Biochemist: The target is Ig-like domain-containing protein: MEIHKILFKLFQRNGISIEREVEEYEQEFQVQQPQKLTKAIRQSDNLVTIPIPTGITFKYVLILAKYLTDDTAIGVKKDDPAPLVCRINGSNQDHPTSLGFVSWAGGINTLRVATTYDTNQILIEVYLG

The starting minibinder is: FNFTELVEKFLKENKSDFLSRIRIEWIDDEGESIEEFNFTFEYDGDDDDDDDLRVTFERKIYH

The two are predicted to dock like this:
């Protein structure tokens, strides 16, 4: 059984390099069967289903989306955050982000992902705890 | 919690005044670190017409 700690901090920037922490949120999860999944996708793949193991209750999900290769035409480098859209738990509601990062808690049983990038692929990394 | 929405809301409303860092630590049942994820989110400068959000991601694997 693993312990997964999530620490969120918000900093106020005063000037070029001065940062002051103004908010902090921390949560711990006891995780018995953590999962790591990866998939390369592009826009023409449409919505791609990520296989979530059945019979396991996950407390949170973390999804990363990053460019798999450089693309000078749009000014991105490999591993830069890439555009991501998620649909969770059978919902048809899109959860888009340009952060290359999606997280939530409260259980997950189905996950579908998509991207608006089609020149090459983006890499989706999914962490379940 | 929904950290993605929180980050986007705070940073869009406050742009160059704020940044957010998220750290996720995976720790085994003996108290040893397994993996660490660090994200930094900030808007670039004072360009009001550009939602140019910068994200830095670092991952450290212990073994």
């Amino acid at each position: 059984m693993e312990i997964h700690k999530i620490l969120f901090k918000l900093f106020q920037r005063n000037g070029i390099s001065i940062e002051r922490e103004v908010e902090e949120y921390e949560q711990e999860f006891q995780v018995q069967q953590p999962q790591k999944l990866t998939k390369a996708i592009r826009q023409s793949d449409n919505l791609v289903t990520i296989p979530i193991p059945t019979g396991i209750t996950f407390k949170y999900v973390l999804i990363l989306a990053k460019y798999l290769t450089d693309d000078t035409a749009i000014g991105v480098k490999k591993d830069d955050p890439a555009p991501l859209v998620c649909r969770i738990n059978g919902s048809n509601q899109d959860h888009p982000t340009s952060l290359g990062f999606v997280s939530w808690a409260g259980g997950i049983n189905t996950l579908r992902v998509a991207t608006t990038y089609d020149t090459n692929q983006i890499l989706i990394e999914v962490y379940l705890g | 919690f929904n950290f993605t929405e929180l980050v986007e809301k705070f940073l869009k409303e406050n742009k160059s005044d704020f940044l957010s860092r998220i750290r996720i630590e995976w720790i085994d049942d003996e108290g040893e670190s397994i993996e660490e994820f660090n994200f930094t989110f900030e808007y670039d400068g004072d360009d009001d017409d550009d939602d140019d959000l910068r994200v830095t991601f670092e991952r450290k694997i212990y073994h």

Structural biologist: None of these binders has been made or tested; all structures and binding effects are predictions.

Biochemist: Do the binder replacements p.Phe10Asp and p.Glu25Asp affect binding at all?

Structural biologist: Not really; they are predicted to be neutral, so the starting design remains the baseline. Helix position 10 still touches target Leu10, though now near like-charged target Glu23. Strand position 25 keeps its backbone hydrogen bond to target Lys5.

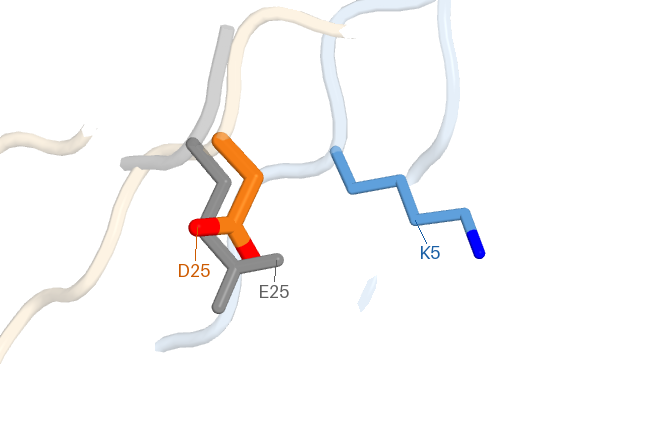
Here p.Glu25Asp appears beside target Lys5, with the old side chain gray, the new orange and the target blue. Throughout, dashed lines are the polar contacts of just the one model drawn; the text follows the consensus of the predictions, so the two can differ.

Biochemist: Which binds more tightly, the baseline or a candidate with p.Phe10Val, p.Asp17Tyr, p.Arg23Tyr and p.Ile27Glu?

Structural biologist: Neither; predictions look equivalent, so the baseline stays. The tyrosines add packing against target Arg13 and Leu7, perhaps offsetting position 27's lost grip on target Ile3 and Lys5.

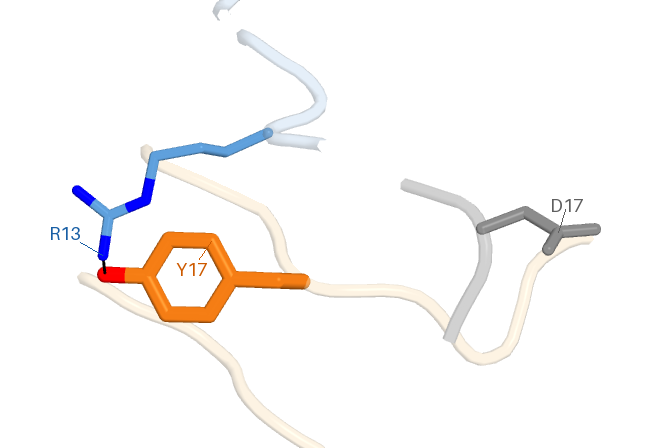
This shows p.Asp17Tyr near target Arg13, with the old binder overlaid on the new pose.

Biochemist: For tighter binding, is a candidate with p.Phe3Lys, p.Thr4Ser, p.Phe18Val and p.Arg59Leu worth synthesizing?

Structural biologist: No, it is predicted to bind worse, and its placement is uncertain. Binder Phe3 normally rests against target Ile6, Phe8 and Tyr25, a hydrophobic patch that probably suits lysine poorly.

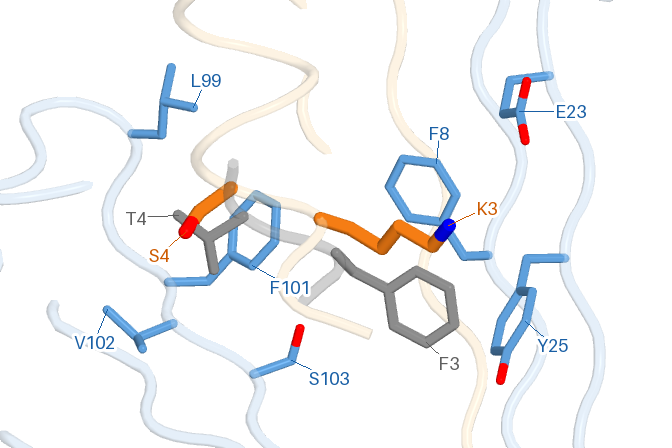
Target Phe8, Tyr25 and Phe101 accompany p.Phe3Lys and p.Thr4Ser.

Biochemist: Do p.Phe1Val, p.Thr4Met, p.Leu6Trp and p.Asp17Leu weaken or strengthen association?

Structural biologist: They weaken predicted association, leaving no reliable pose. One possible cost is binder Thr4's hydrogen bonding to the target backbone at Phe101 and Ser103, since methionine lacks a hydroxyl.

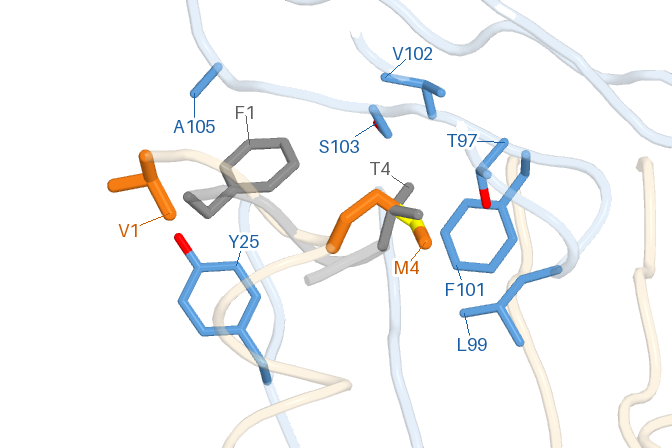
Target Tyr25, Phe101 and Ser103 accompany p.Thr4Met and p.Phe1Val.

Biochemist: Would p.Phe18Asn, p.Arg23Met, p.Trp26Leu and p.Ile27Val make a stronger or weaker candidate?

Structural biologist: Neither; modelled binding seems equivalent, so the baseline stays. The binder's first strand slides, pairing position 23 with target Lys9 instead of Leu7, and position 27 with target Lys5 instead of Ile3.

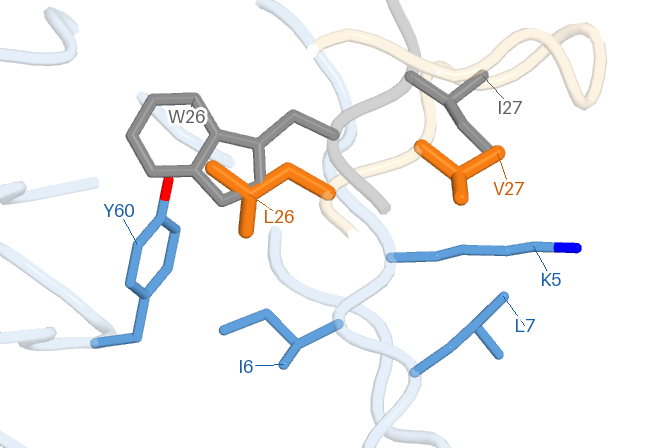
Target Ile6 and Leu7 accompany p.Trp26Leu and p.Ile27Val, with the old binder overlaid on the new pose.

Biochemist: Should I expect p.Leu19Glu and p.Ile22His to boost binding?

Structural biologist: Yes, a large boost is predicted, making this the baseline. On the first strand, binder Glu19 forms a salt bridge with target Arg13. Binder His22 preserves packing against target Phe8 and Phe101 while adding hydrogen bonds to target Ser103 and Leu7's backbone. Either polar match could contribute.

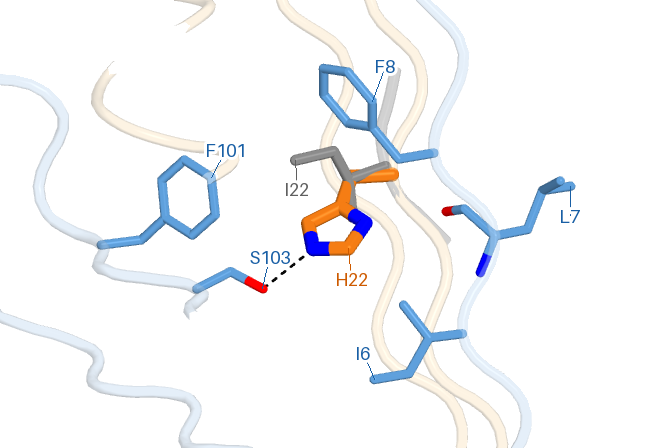
This shows p.Ile22His among target Leu7, Phe8, Phe101 and Ser103.

Biochemist: Do p.Thr4Trp, p.Phe18Gln, p.Glu25Asp and p.Phe37Met do anything to binding?

Structural biologist: Yes, they greatly weaken predicted binding. No dependable pose emerges, but tryptophan may crowd the site where binder Thr4 meets the target backbone.

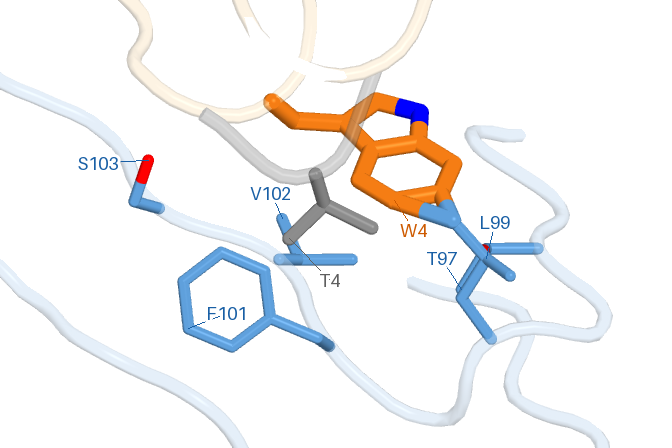
This shows p.Thr4Trp near target Thr97, Phe101 and Ser103.

Biochemist: Which binds more tightly, the baseline or a candidate with p.Ser20Ala and p.Arg21Leu?

Structural biologist: The candidate, by prediction, and it becomes the baseline. Binder Ala20 touches target Phe8 as well as Leu10. Position 21 keeps its backbone pairing and shifts its packing from target Phe11 to Leu7 and Lys9. Nonpolar side chains may suit this stretch of strand.

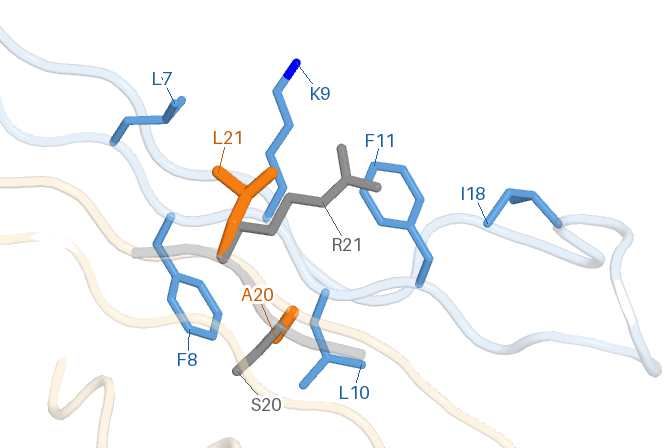
Target Leu7 through Phe11 accompany p.Arg21Leu and p.Ser20Ala.

Biochemist: Is a candidate with p.Glu5Val and p.Glu42Phe worth making for tighter binding?

Structural biologist: No, expect worse binding. Neither new side chain keeps a stable target contact, and losing the second strand's salt bridge between binder Glu42 and target Arg13 may matter.

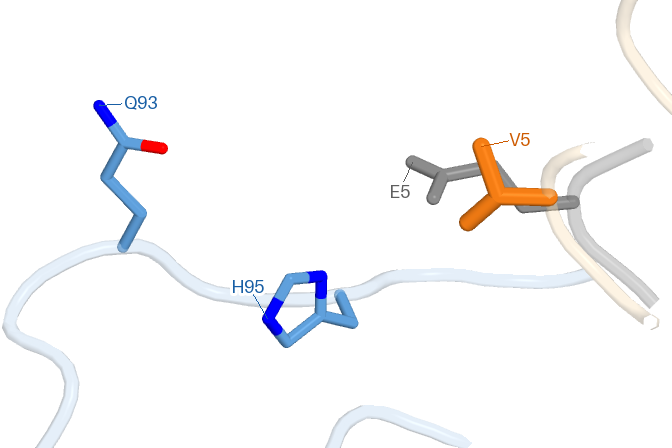
This shows p.Glu5Val with target Gln93 and His95.

Biochemist: Do p.Phe1Met, p.Trp26Phe, p.Asp29Glu and p.Phe39Thr weaken or strengthen association?

Structural biologist: They strengthen computed association, and all enter the baseline. Binder Phe26 still meets target His4 and Tyr127 without tryptophan's hydrogen bonds, and binder Thr39 retains only target Phe101. Positions 1 and 29 keep their contacts. None of this explains the gain, though new packing of binder Phe3 and His22 against target Phe101 might.

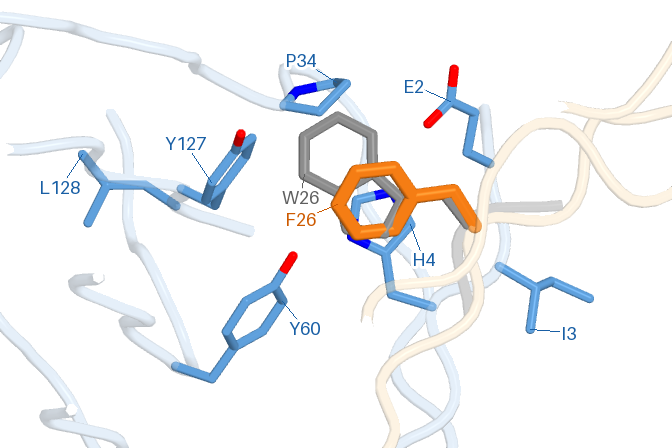
This shows p.Trp26Phe near target His4, Tyr60 and Tyr127.

Biochemist: Would p.Glu19Gly and p.Leu53Glu make a stronger or weaker candidate?

Structural biologist: Much weaker, predictions suggest. Position 19 keeps its backbone bond but loses the salt bridge to target Arg13, while loop position 53 loses hydrophobic contact with target Leu99. Glycine may also loosen the strand.

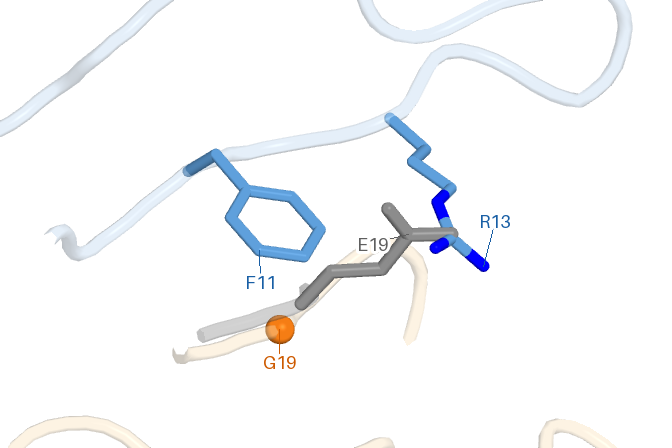
This shows p.Glu19Gly beside target Phe11 and Arg13.

Biochemist: Should I expect a boost from p.Asp17Lys, p.Ala20Asp, p.His22Thr and p.Glu25Trp?

Structural biologist: No, expect a steep decline. Without a trustworthy pose, I can only infer that aspartate fits poorly against hydrophobic target Phe8 and Leu10, and that lysine may repel target Arg13.

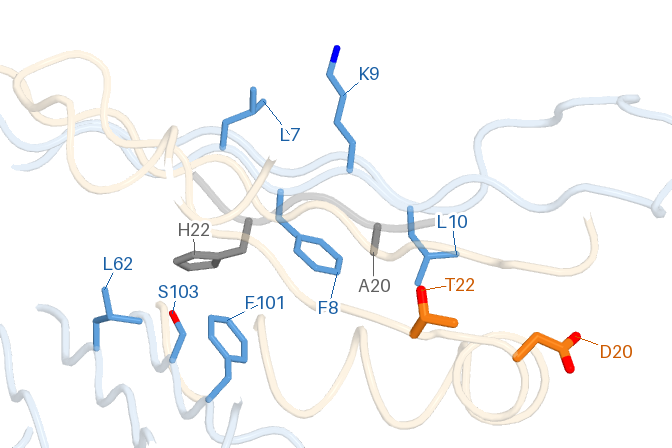
Target Phe8, Leu10 and Ser103 accompany p.His22Thr and p.Ala20Asp, overlaid on the earlier pose.

Biochemist: Do p.Glu8Gln and p.Phe41Tyr affect binding at all?

Structural biologist: Yes, predicted binding falls sharply, with no reliable placement. In the baseline, binder Glu8 hydrogen-bonds to target Thr97, and binder Phe41 touches target Phe101. These contacts don't explain why such conservative replacements cost so much.

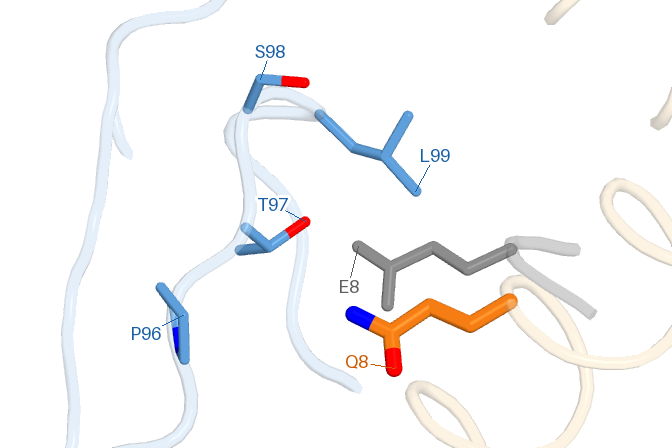
This shows p.Glu8Gln near target Thr97 and Leu99, overlaid on the earlier pose.

Biochemist: Which binds more tightly, the baseline or a candidate with p.Glu19Leu, p.Ala20Val, p.His22Ile and p.Phe26Tyr?

Structural biologist: The baseline, by a wide predicted margin. The salt bridge to target Arg13 and histidine's hydrogen bond to target Ser103 vanish, both plausible costs. Positions 20 and 26 also lose target Leu10 and Tyr127, respectively.

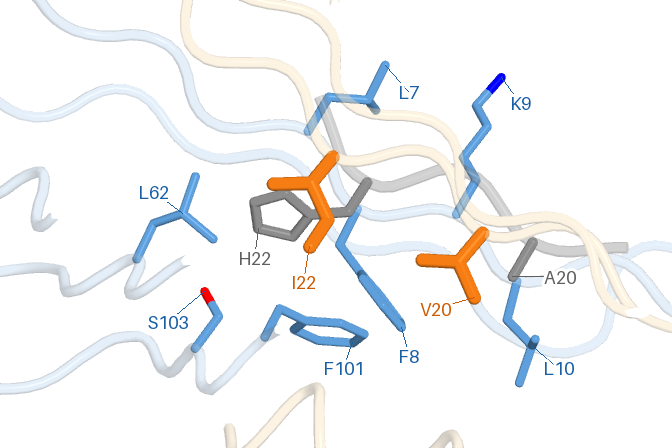
Target Phe8, Leu10 and Ser103 accompany p.His22Ile and p.Ala20Val.

Biochemist: Is a candidate with p.Ala20Ser and p.Glu29Asp worth synthesizing?

Structural biologist: No, predicted binding is far worse, and the pose is uncertain. Binder Glu29 only grazes target Met1, so I suspect the loss of binder Ala20. Yet earlier baselines accommodate both restored residues, so context probably matters.

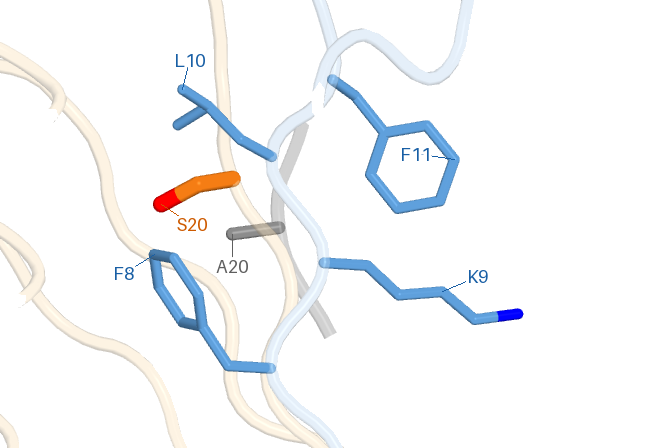
This shows p.Ala20Ser beside target Phe8 and Leu10.

Biochemist: Do p.His22Ile and p.Phe57Tyr weaken or strengthen association?

Structural biologist: They greatly weaken modelled association. Isoleucine still meets target Phe8 and Phe101 but cannot hydrogen-bond to target Ser103. On the third strand, tyrosine bonds to target Gly100's backbone but loses target Lys66. Either replacement could be responsible.

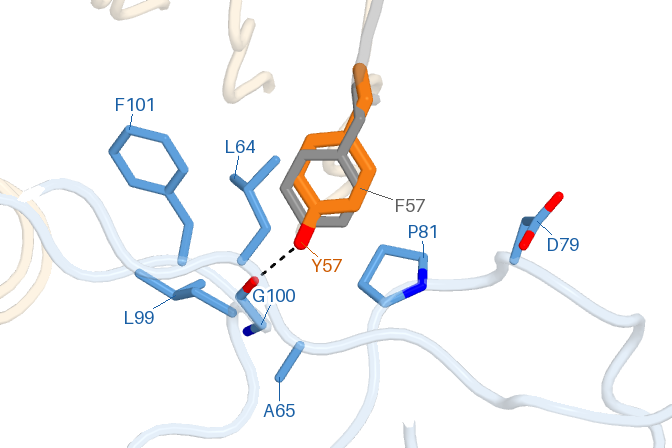
This shows p.Phe57Tyr near target Leu64, Pro81 and Gly100.

Biochemist: Would p.Met1Phe and p.Phe57Gln make a stronger or weaker candidate?

Structural biologist: Weaker, by prediction. Position 1 keeps its contacts, whereas glutamine gives up close packing against target Leu64, Lys66, Pro81 and Gly100, the likelier cause.

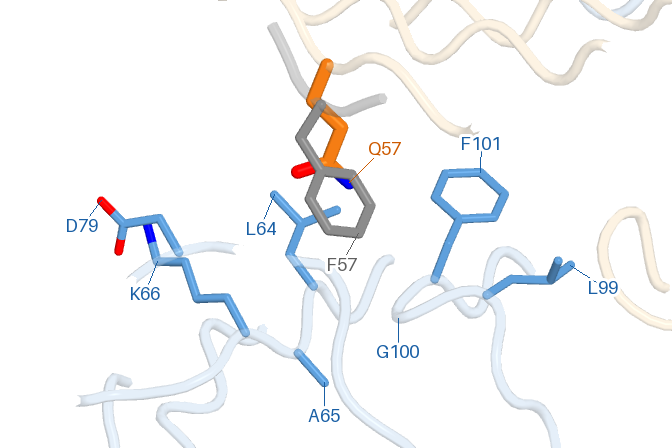
This shows p.Phe57Gln near target Leu64, Lys66 and Gly100.

Biochemist: Which design comes out best overall?

Structural biologist: The baseline carrying p.Phe1Met, p.Leu19Glu, p.Ser20Ala, p.Arg21Leu, p.Ile22His, p.Trp26Phe, p.Asp29Glu and p.Phe39Thr. It has a confidently modelled interface and far better predicted binding than the start: MNFTELVEKFLKENKSDFEALHRIEFIDEEGESIEEFNTTFEYDGDDDDDDDLRVTFERKIYH

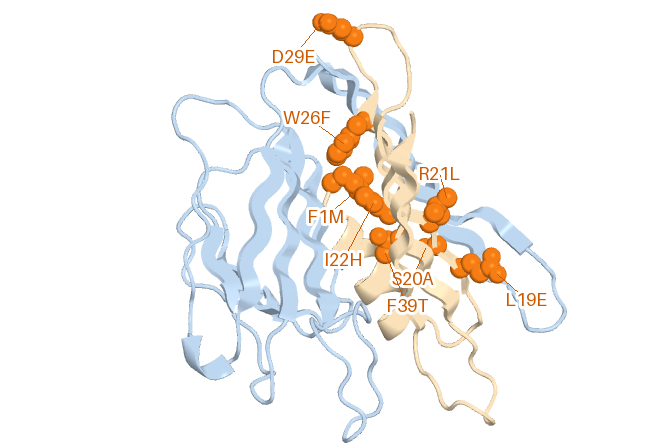
The final complex shows the target pale blue, the binder pale orange and the changed side chains as orange spheres.

Biochemist: What does this target want from a binder?

Structural biologist: The predictions favor backbone pairing of binder positions 17 to 27 along target Ile3 to Arg13. On that strand, they favor an acid at 19 facing target Arg13, small nonpolar alanine at 20, leucine at 21, and histidine at 22, which combines ring packing with a hydrogen bond to target Ser103. Phenylalanine suffices at 26.

Elsewhere on the binder, they favor keeping the helix's aromatic Phe3 and hydrogen-bonding Thr4 and Glu8, plus hydrophobic Phe41, Leu53 and Phe57 against target Phe101, Leu99 and Leu64, respectively. They disfavor bulk at binder position 4, charge at 3, 20 or 53, added polarity at 41 or 57, and losing the polar contacts at 19 and 22. Because the replacements all come in groups, each individual preference remains an inference.